# Tuning a minibinder against an Actinomadura I36 protein

The target was a peptidase inhibitor family I36 protein from Actinomadura, possibly just one domain of it. Its binding site consisted mostly of loops, bordered by strands and a helix, and mixed charged, polar and aromatic side chains.

Target sequence: MRPIRAITRTAIARTAVTCAVVISVGAAMSTTAHAGTPDGEVQRQVATQIAAHGGTQTGPGEITYRNGAVKLIIPSARQAATCPGGWYCFFQYSNYRGRMLQFQDCGGDQFLGDYGFRNYTTSWQNHTGHTVEVFDEDVQPWKLLWTEHPTTEAVSVGTEADNRADFFTTYCA

The starting binder had 64 residues and three helices: QLPPFHMTDEDDAEFERIYQQVRDQAAADGADDATDDDLLRLADKQLDAYLDRKYGLSWRTRNQ

Structure prediction before any mutation:
């Protein structure tokens, strides 16, 4: 009885428990993200987006489409983002804020609605050598809303064009 | 050719104040069904109005 108590306390208390407790605390802190927090809200929006439009999550707030040619970025912060070099990007809000939908390919027509971004664009950045023509398809003939010349950007598409973009055509440089 | 427009650190701080005010007002109004997306959309409209007052309408076209 007494020898067993001494051995148990000495062996357990000093080596294995301390290491496990440190690891457990770290893991517990990483699981505090839930629906009421910025990280939990981002993950909820990712899940909703994938359920509606498919794609594969490839990072925090990042969904990839078309073998990496298209990405949707759902931000955890309210600050402006930057379109990566070699991409052209559409933003949900003015001043490059909110969700960013980014494209790498040129040639042909692409539809913003395929990614849940129909009637959603308020600002844009074109960090490519391509020219992008953006259209409203809800009128006949199709209305050209704006042209994205190579290496240009717009902090606002203006109130007339705001939330009207449906599809675009990209001309290779 | 005009230089590109960019929000300053003061402008970013003002947006955070606007967002917090929008949240506080929604809580005071009992709008318990408002989502974070709804609040952000309203805050973004107020940000644009703030930028219009501070910079005039020209900020919207400086990057084009």
């Amino acid at each position: 009885m007494r020898p067993i108590r001494a051995i148990t306390r000495t062996a357990i208390a000093r080596t294995a428990v301390t290491c496990a407790v440190v690891i457990s605390v770290g893991a517990a802190m990483s699981t505090t993200a839930h629906a009421g927090t910025p990280d939990g809200e981002v993950q909820r929006q990712v899940a909703t987006q994938i359920a509606a439009h498919g794609g594969t999550q490839t990072g925090p707030g990042e969904i990839t489409y078309r073998n990496g040619a298209v990405k949707l970025i759902i931000p955890s912060a309210r600050q402006a983002a930057t379109c990566p070099g070699g991409w052209y990007c559409f933003f949900q809000y003015s001043n490059y804020r909110g969700r960013m939908l980014q494209f790498q390919d040129c040639g042909g027509d692409q539809f913003l609605g395929d990614y849940g971004f129909r009637n959603y664009t308020t600002s844009w950045q074109n960090h490519t050598g391509h020219t992008v023509e953006v259209f409203d398809e809800d009128v006949q003939p199709w209305k050209l809303l704006w042209t994205e010349h190579p290496t240009t950007e717009a902090v606002s598409v203006g109130t007339e064009a705001d939330n009207r973009a449906d599809f675009f055509t990209t001309y290779c440089a | 050719q005009l230089p590109p427009f960019h929000m300053t650190d003061e402008d970013d701080a003002e947006f955070e104040r606007i967002y917090q005010q929008v949240r506080d007002q929604a809580a005071a109004d009992g709008a318990d069904d408002a989502t974070d997306d709804d609040l952000l959309r309203l805050a973004d409209k107020q940000l644009d109005a703030y930028l219009d007052r501070k910079y005039g309408l020209s900020w919207r076209t400086r990057n084009q």

Every structure and outcome here is a computational prediction, with no experiment behind it. Each variant put one mutation into the baseline, the best binder up to that point.

## 1. Arg41Lys

Arg41, in the binder's second helix, rested against the target's Tyr93. Lysine was predicted to be tolerated, without displacing the baseline. It only grazed target Tyr93 and Asn163, but keeping a long, positive side chain may have been enough.

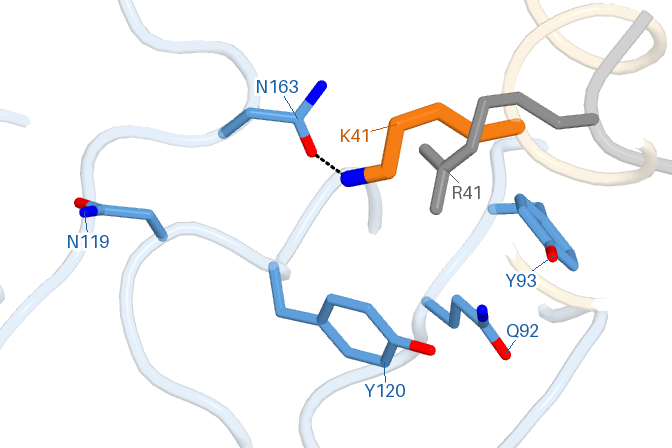
Arg41Lys near target Tyr93 and Asn163, with the old side chain gray, the new one orange and target residues blue. Only one of the repeated predictions is pictured each time, with dashes for its possible hydrogen bonds; the text follows the consensus of the predictions, so the two can differ.

## 2. Asp48Asn

Further along that helix, Asp48 hydrogen-bonded to target Ser94. The asparagine variant was a far better predicted binder and became the baseline. The same bond persisted, so contacts alone did not explain the gain. Perhaps a neutral amide was easier to bury, or eased repulsion with the binder's Asp44 one turn away.

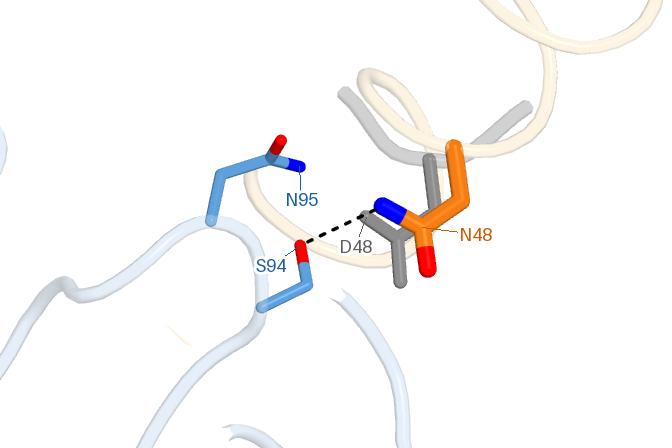
Asp48Asn beside target Ser94 and Asn95.

## 3. Tyr19Asp

Tyr19, in the first helix, lay against target Arg78. With aspartate, predicted binding was weaker. Asp19 formed a salt bridge with that arginine, but the binder's Glu16 lost its own. Trading bridges probably could not repay the loss of a broad aromatic surface.

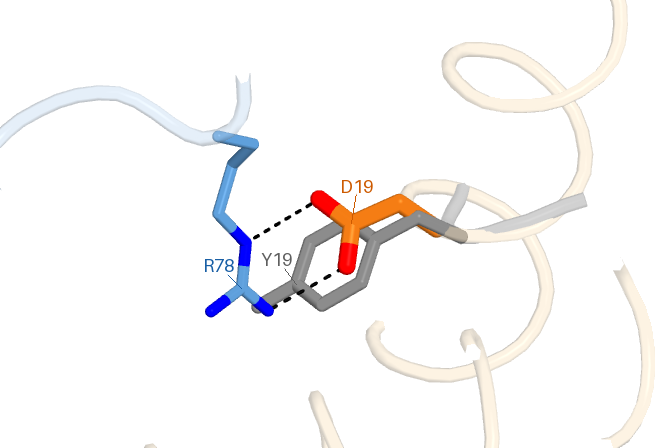
Tyr19Asp with target Arg78.

## 4. Arg23Glu

Arg23, also in the first helix, had no consistent partner on the target. Reversing its charge left predicted binding about the same, and the baseline stood. Glu23 brushed target Arg5 in a shifted pose, where contacts gained and lost elsewhere may have balanced out.

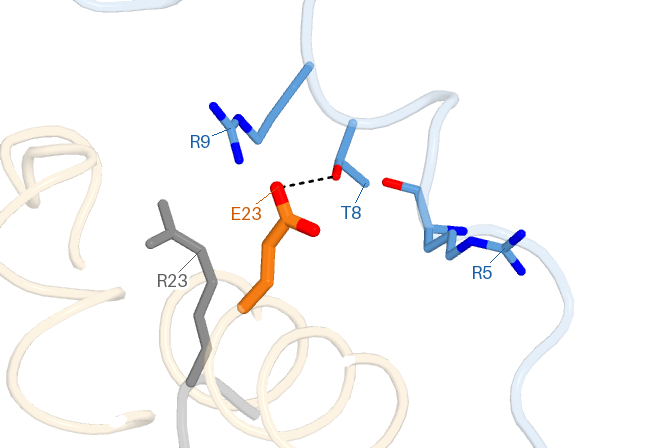
Arg23Glu near target Arg5, Thr8 and Arg9.

## 5. His6Gln

His6, in the binder's opening loop, only skimmed target Glu153. Glutamine was predicted to be tolerated, but was not kept. The pose moved and Gln6 made no lasting contact, suggesting that this position contributed little.

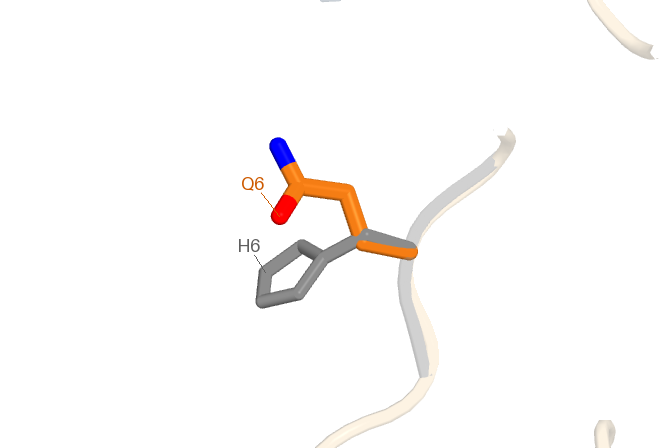
His6Gln, with the old binder overlaid on the new pose and no target residue near enough to draw.

## 6. Gln64Arg

The binder's last residue, Gln64, sat against target Ala154. The arginine variant was predicted to bind about as tightly, so the baseline stayed. Arg64 leaned on target Val157 and hydrogen-bonded to the backbone there and at Ser156. A flexible terminus may gain little from extra bonds, since forming them restricts its motion.

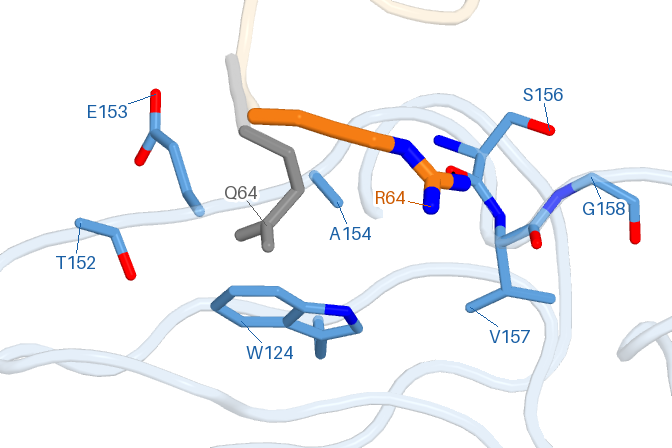
Gln64Arg near target Ala154, Ser156 and Val157.

## 7. Asp36Phe

Asp36, early in the second helix, made no steady contact in the baseline, though it had started out near target Glu41. Phenylalanine was predicted to be advantageous and was carried forward. It packed against target Ser76, Ala77 and Arg78, while its backbone hydrogen-bonded to Glu41. Either the added packing or the removal of an acid near that glutamate could have helped.

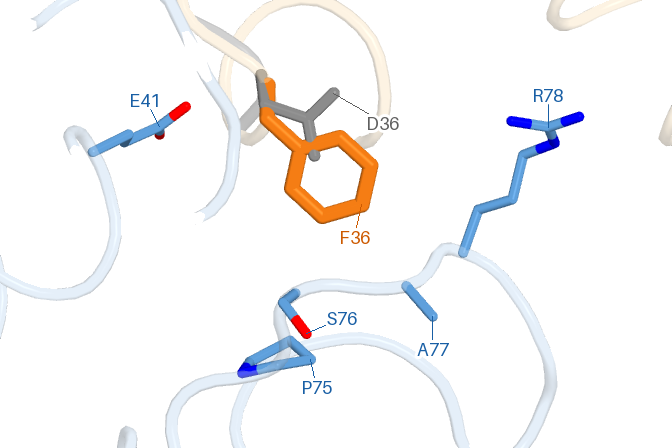
Asp36Phe near target Glu41, Ser76, Ala77 and Arg78, with the old binder overlaid on the new pose.

## 8. Leu47Arg

Leu47, in the second helix, lightly touched target Ser94, Asn95 and Arg97. The arginine variant was expected to be a much weaker binder. No reliable pose emerged; a positive charge beside target Arg97, or disrupted packing within the binder, might have been responsible.

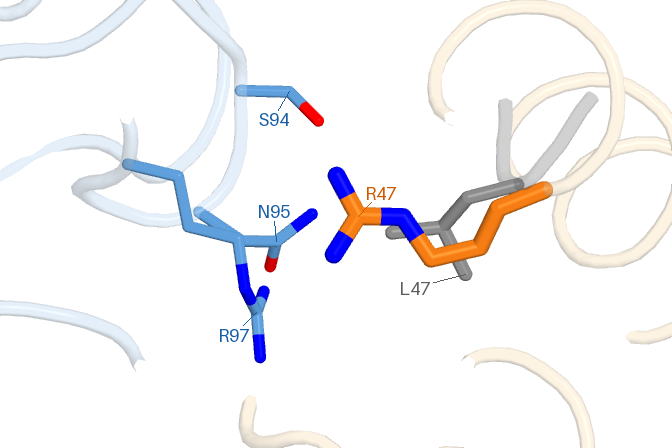
Leu47Arg overlaid on the earlier pose, near target Ser94, Asn95 and Arg97.

## 9. Arg41Ile

This variant put isoleucine in place of the binder's Arg41, which still lay on target Tyr93. Predicted binding was far weaker. Ile41 kept that packing, although the binder's Asp37 rearranged its hydrogen bonds. Since lysine had been tolerated earlier, the position probably needed positive charge or a long, unbranched chain.

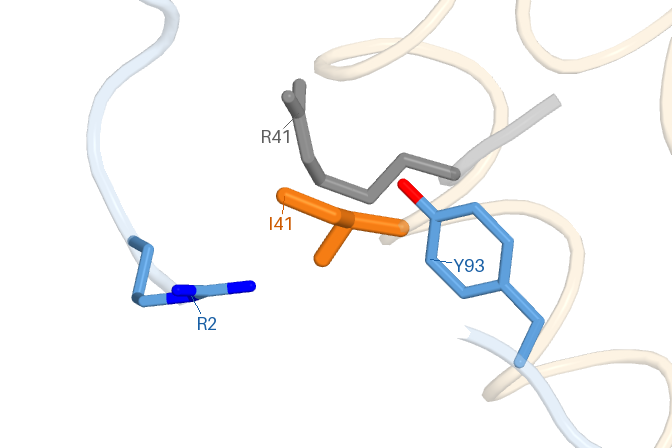
Arg41Ile with target Arg2 and Tyr93.

## 10. Phe15Asp

Phe15, in the first helix, packed against target Arg78 and Arg97. Aspartate was predicted to be severely damaging. It formed salt bridges with both arginines, yet the binder's Glu16 and Phe36 lost hold of Arg78. An aromatic face, which can stack against arginine, apparently suited this spot better than an opposite charge.

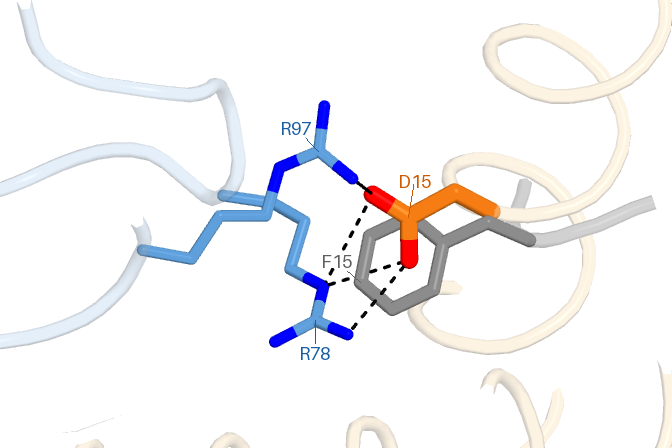
Phe15Asp with target Arg78 and Arg97.

## 11. Asp44Leu

Asp44, midway along the second helix, packed against target Tyr93 and hydrogen-bonded to both the backbone and side chain of Ser94. Leucine made a far poorer predicted binder. The complex could not be placed with confidence, plausibly because leucine's side chain cannot form those bonds.

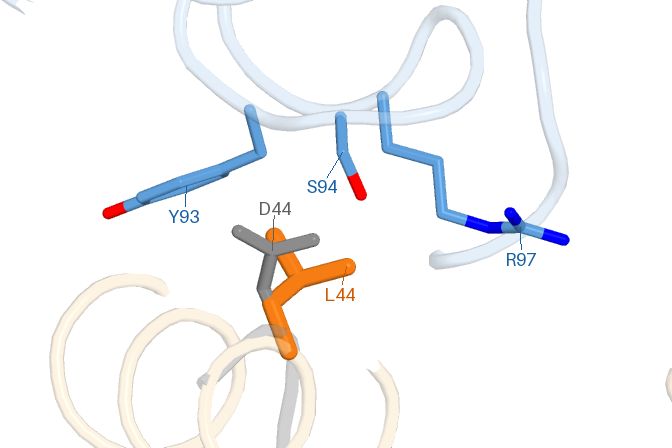
Asp44Leu overlaid on the earlier pose, near target Tyr93, Ser94 and Arg97.

## 12. Asp44Asn

Next, the same aspartate, with its bonds to target Ser94, became the similarly shaped asparagine. This variant was predicted to bind much more weakly. Asn44 stayed against target Tyr93 but lost the Ser94 bonds. The site seemed to require a carboxylate, in which both oxygens accept hydrogen bonds.

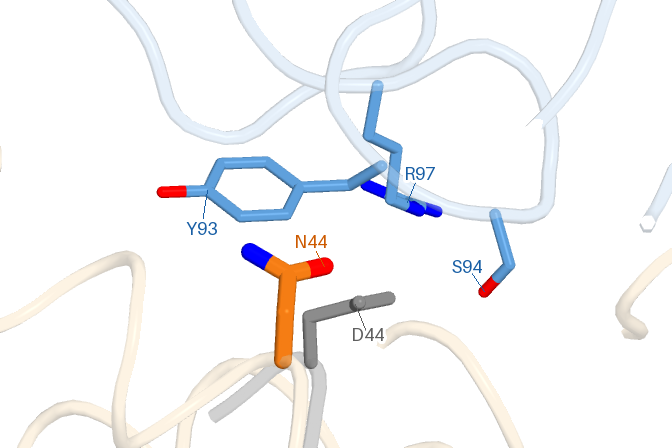
Asp44Asn near target Tyr93, Ser94 and Arg97.

## 13. Thr35Asp

Thr35, near the start of the second helix, touched and hydrogen-bonded to target Glu41. With aspartate, predicted binding was much weaker. Asp35 faced a like charge, and the backbone bonds from binder Phe36 and Asp37 to Glu41 vanished. Repulsion probably drove the glutamate from the helix end.

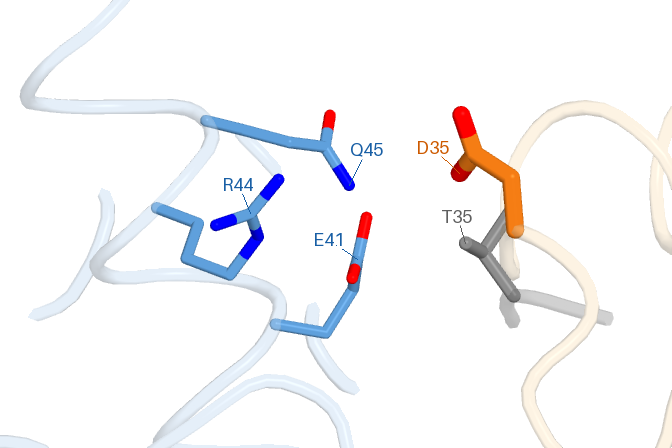
Thr35Asp near target Glu41, Arg44 and Gln45.

## 14. Met7Leu

Met7, in the opening loop, rested on target Asn95. Leucine was predicted to be tolerated, and the baseline remained. It made the same contact, suggesting that either hydrophobic side chain could serve.

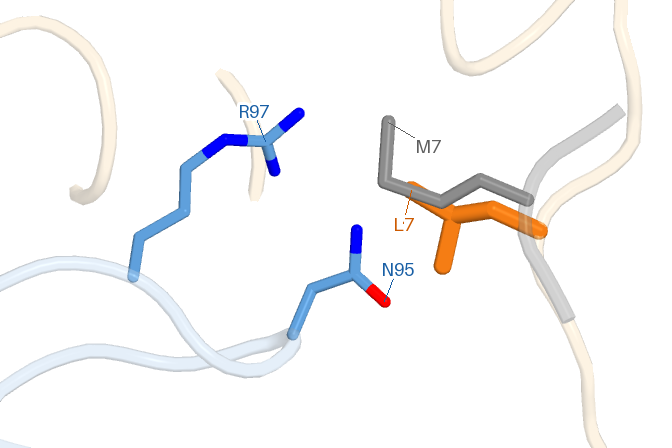
Met7Leu beside target Asn95 and Arg97.

## 15. Leu47Lys

The binder's Leu47, with its light touch on target Ser94, Asn95 and Arg97, was changed to lysine. The result was a far poorer predicted binder. As with arginine, no dependable pose appeared. Positive charge seemed unwelcome here, though losing leucine's own packing could equally explain both results.

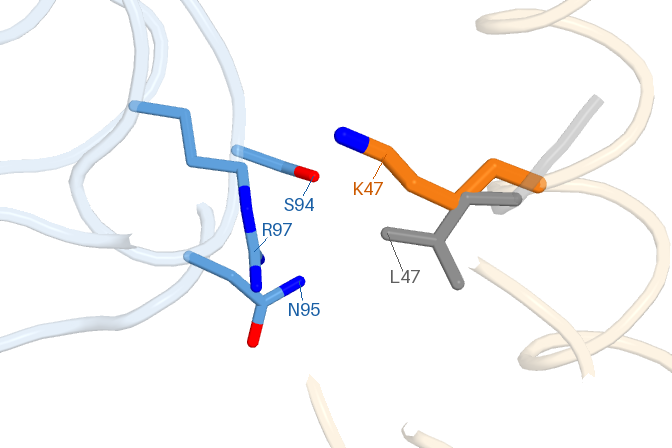
Leu47Lys overlaid on the earlier pose, near target Ser94, Asn95 and Arg97.

## 16. Glu16Arg

Glu16, in the first helix, lay against target Arg78 and formed a salt bridge with it. The arginine variant was expected to be a weaker binder. Arg16 still touched Arg78, but attraction had become repulsion, the likely cause.

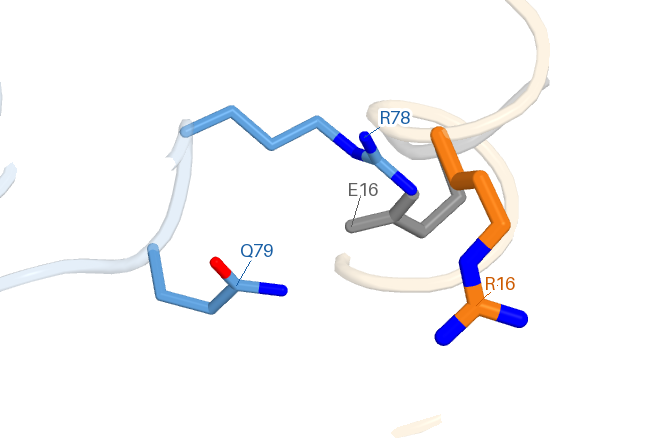
Glu16Arg near target Arg78 and Gln79.

## 17. Arg60Glu

Arg60, in the third helix, packed against target Ser156. Glutamate was predicted to be damaging. That contact survived, leaving the drop without a clear explanation, although the target's nearby acidic residues may have disfavored another negative charge.

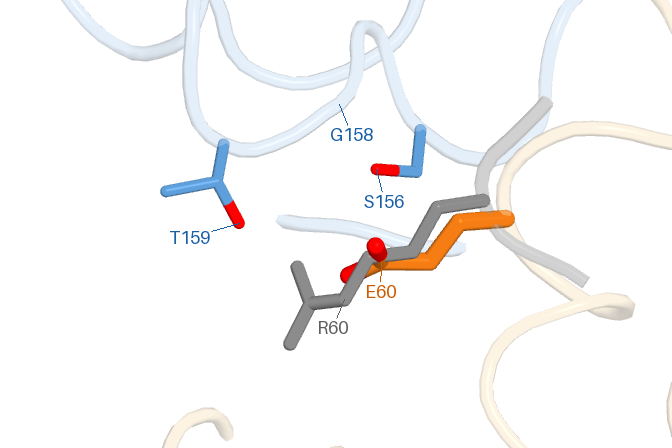
Arg60Glu near target Ser156, Gly158 and Thr159.

## 18. Phe36Met

The binder's Phe36 packed against target Ser76, Ala77 and Arg78, with its backbone bonded to Glu41. With methionine, predicted binding was stronger, and this became the baseline. Met36 made no steady contact. Instead the pose shifted: binder Met7 reached target Arg97, Tyr19 met Tyr93, and Arg23 formed a salt bridge with Glu41. The ring's packing was apparently dispensable, and a flexible, uncharged residue may have allowed a better overall fit.

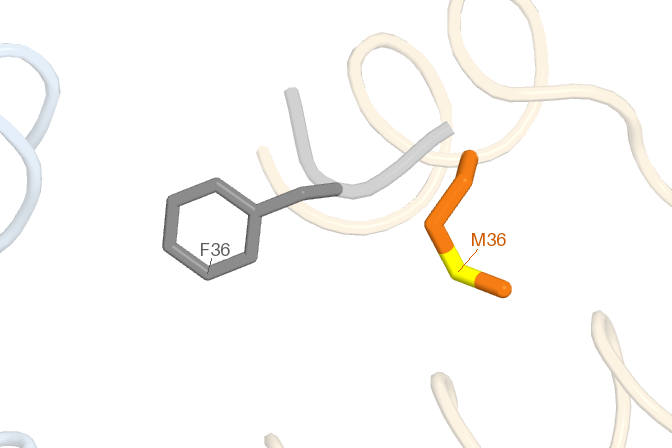
Phe36Met, with the old binder overlaid on the new pose and no target residue near enough to draw.

## The resulting design

The best design carried Asp36Met and Asp48Asn. It was a far better predicted binder than the start, with a confidently modelled interface.

Final sequence: QLPPFHMTDEDDAEFERIYQQVRDQAAADGADDATMDDLLRLADKQLNAYLDRKYGLSWRTRNQ

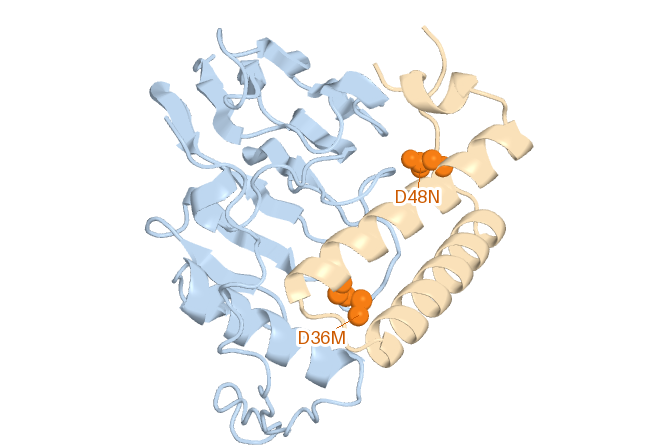
The final complex, with the target pale blue, the binder pale orange and the side chains changed from the start as orange spheres.

## What this target wanted

At the target's Tyr93–Ser94 loop, the predictions favored aspartate at binder position 44, neutral asparagine at 48 and a long, positive side chain at 41. Leucine at 47 was much preferred to arginine or lysine, despite its slight contacts.

Around target Arg78 and Arg97, they favored aromatic rings at binder positions 15 and 19, with glutamate at 16. Replacing either ring with aspartate weakened predicted binding even though new salt bridges formed.

Near target Glu41, the predictions favored uncharged binder residues: threonine at 35, and methionine or, less so, phenylalanine at 36. Arginine was preferred at 60, while binder positions 6, 7, 23 and 64 tolerated the changes tried, although Arg23 gained its salt bridge only afterwards. The main things to avoid were acids at binder positions 15, 19, 35, 36, 48 and 60, positive charge at 16 and 47, isoleucine at 41, and loss of the carboxylate at 44.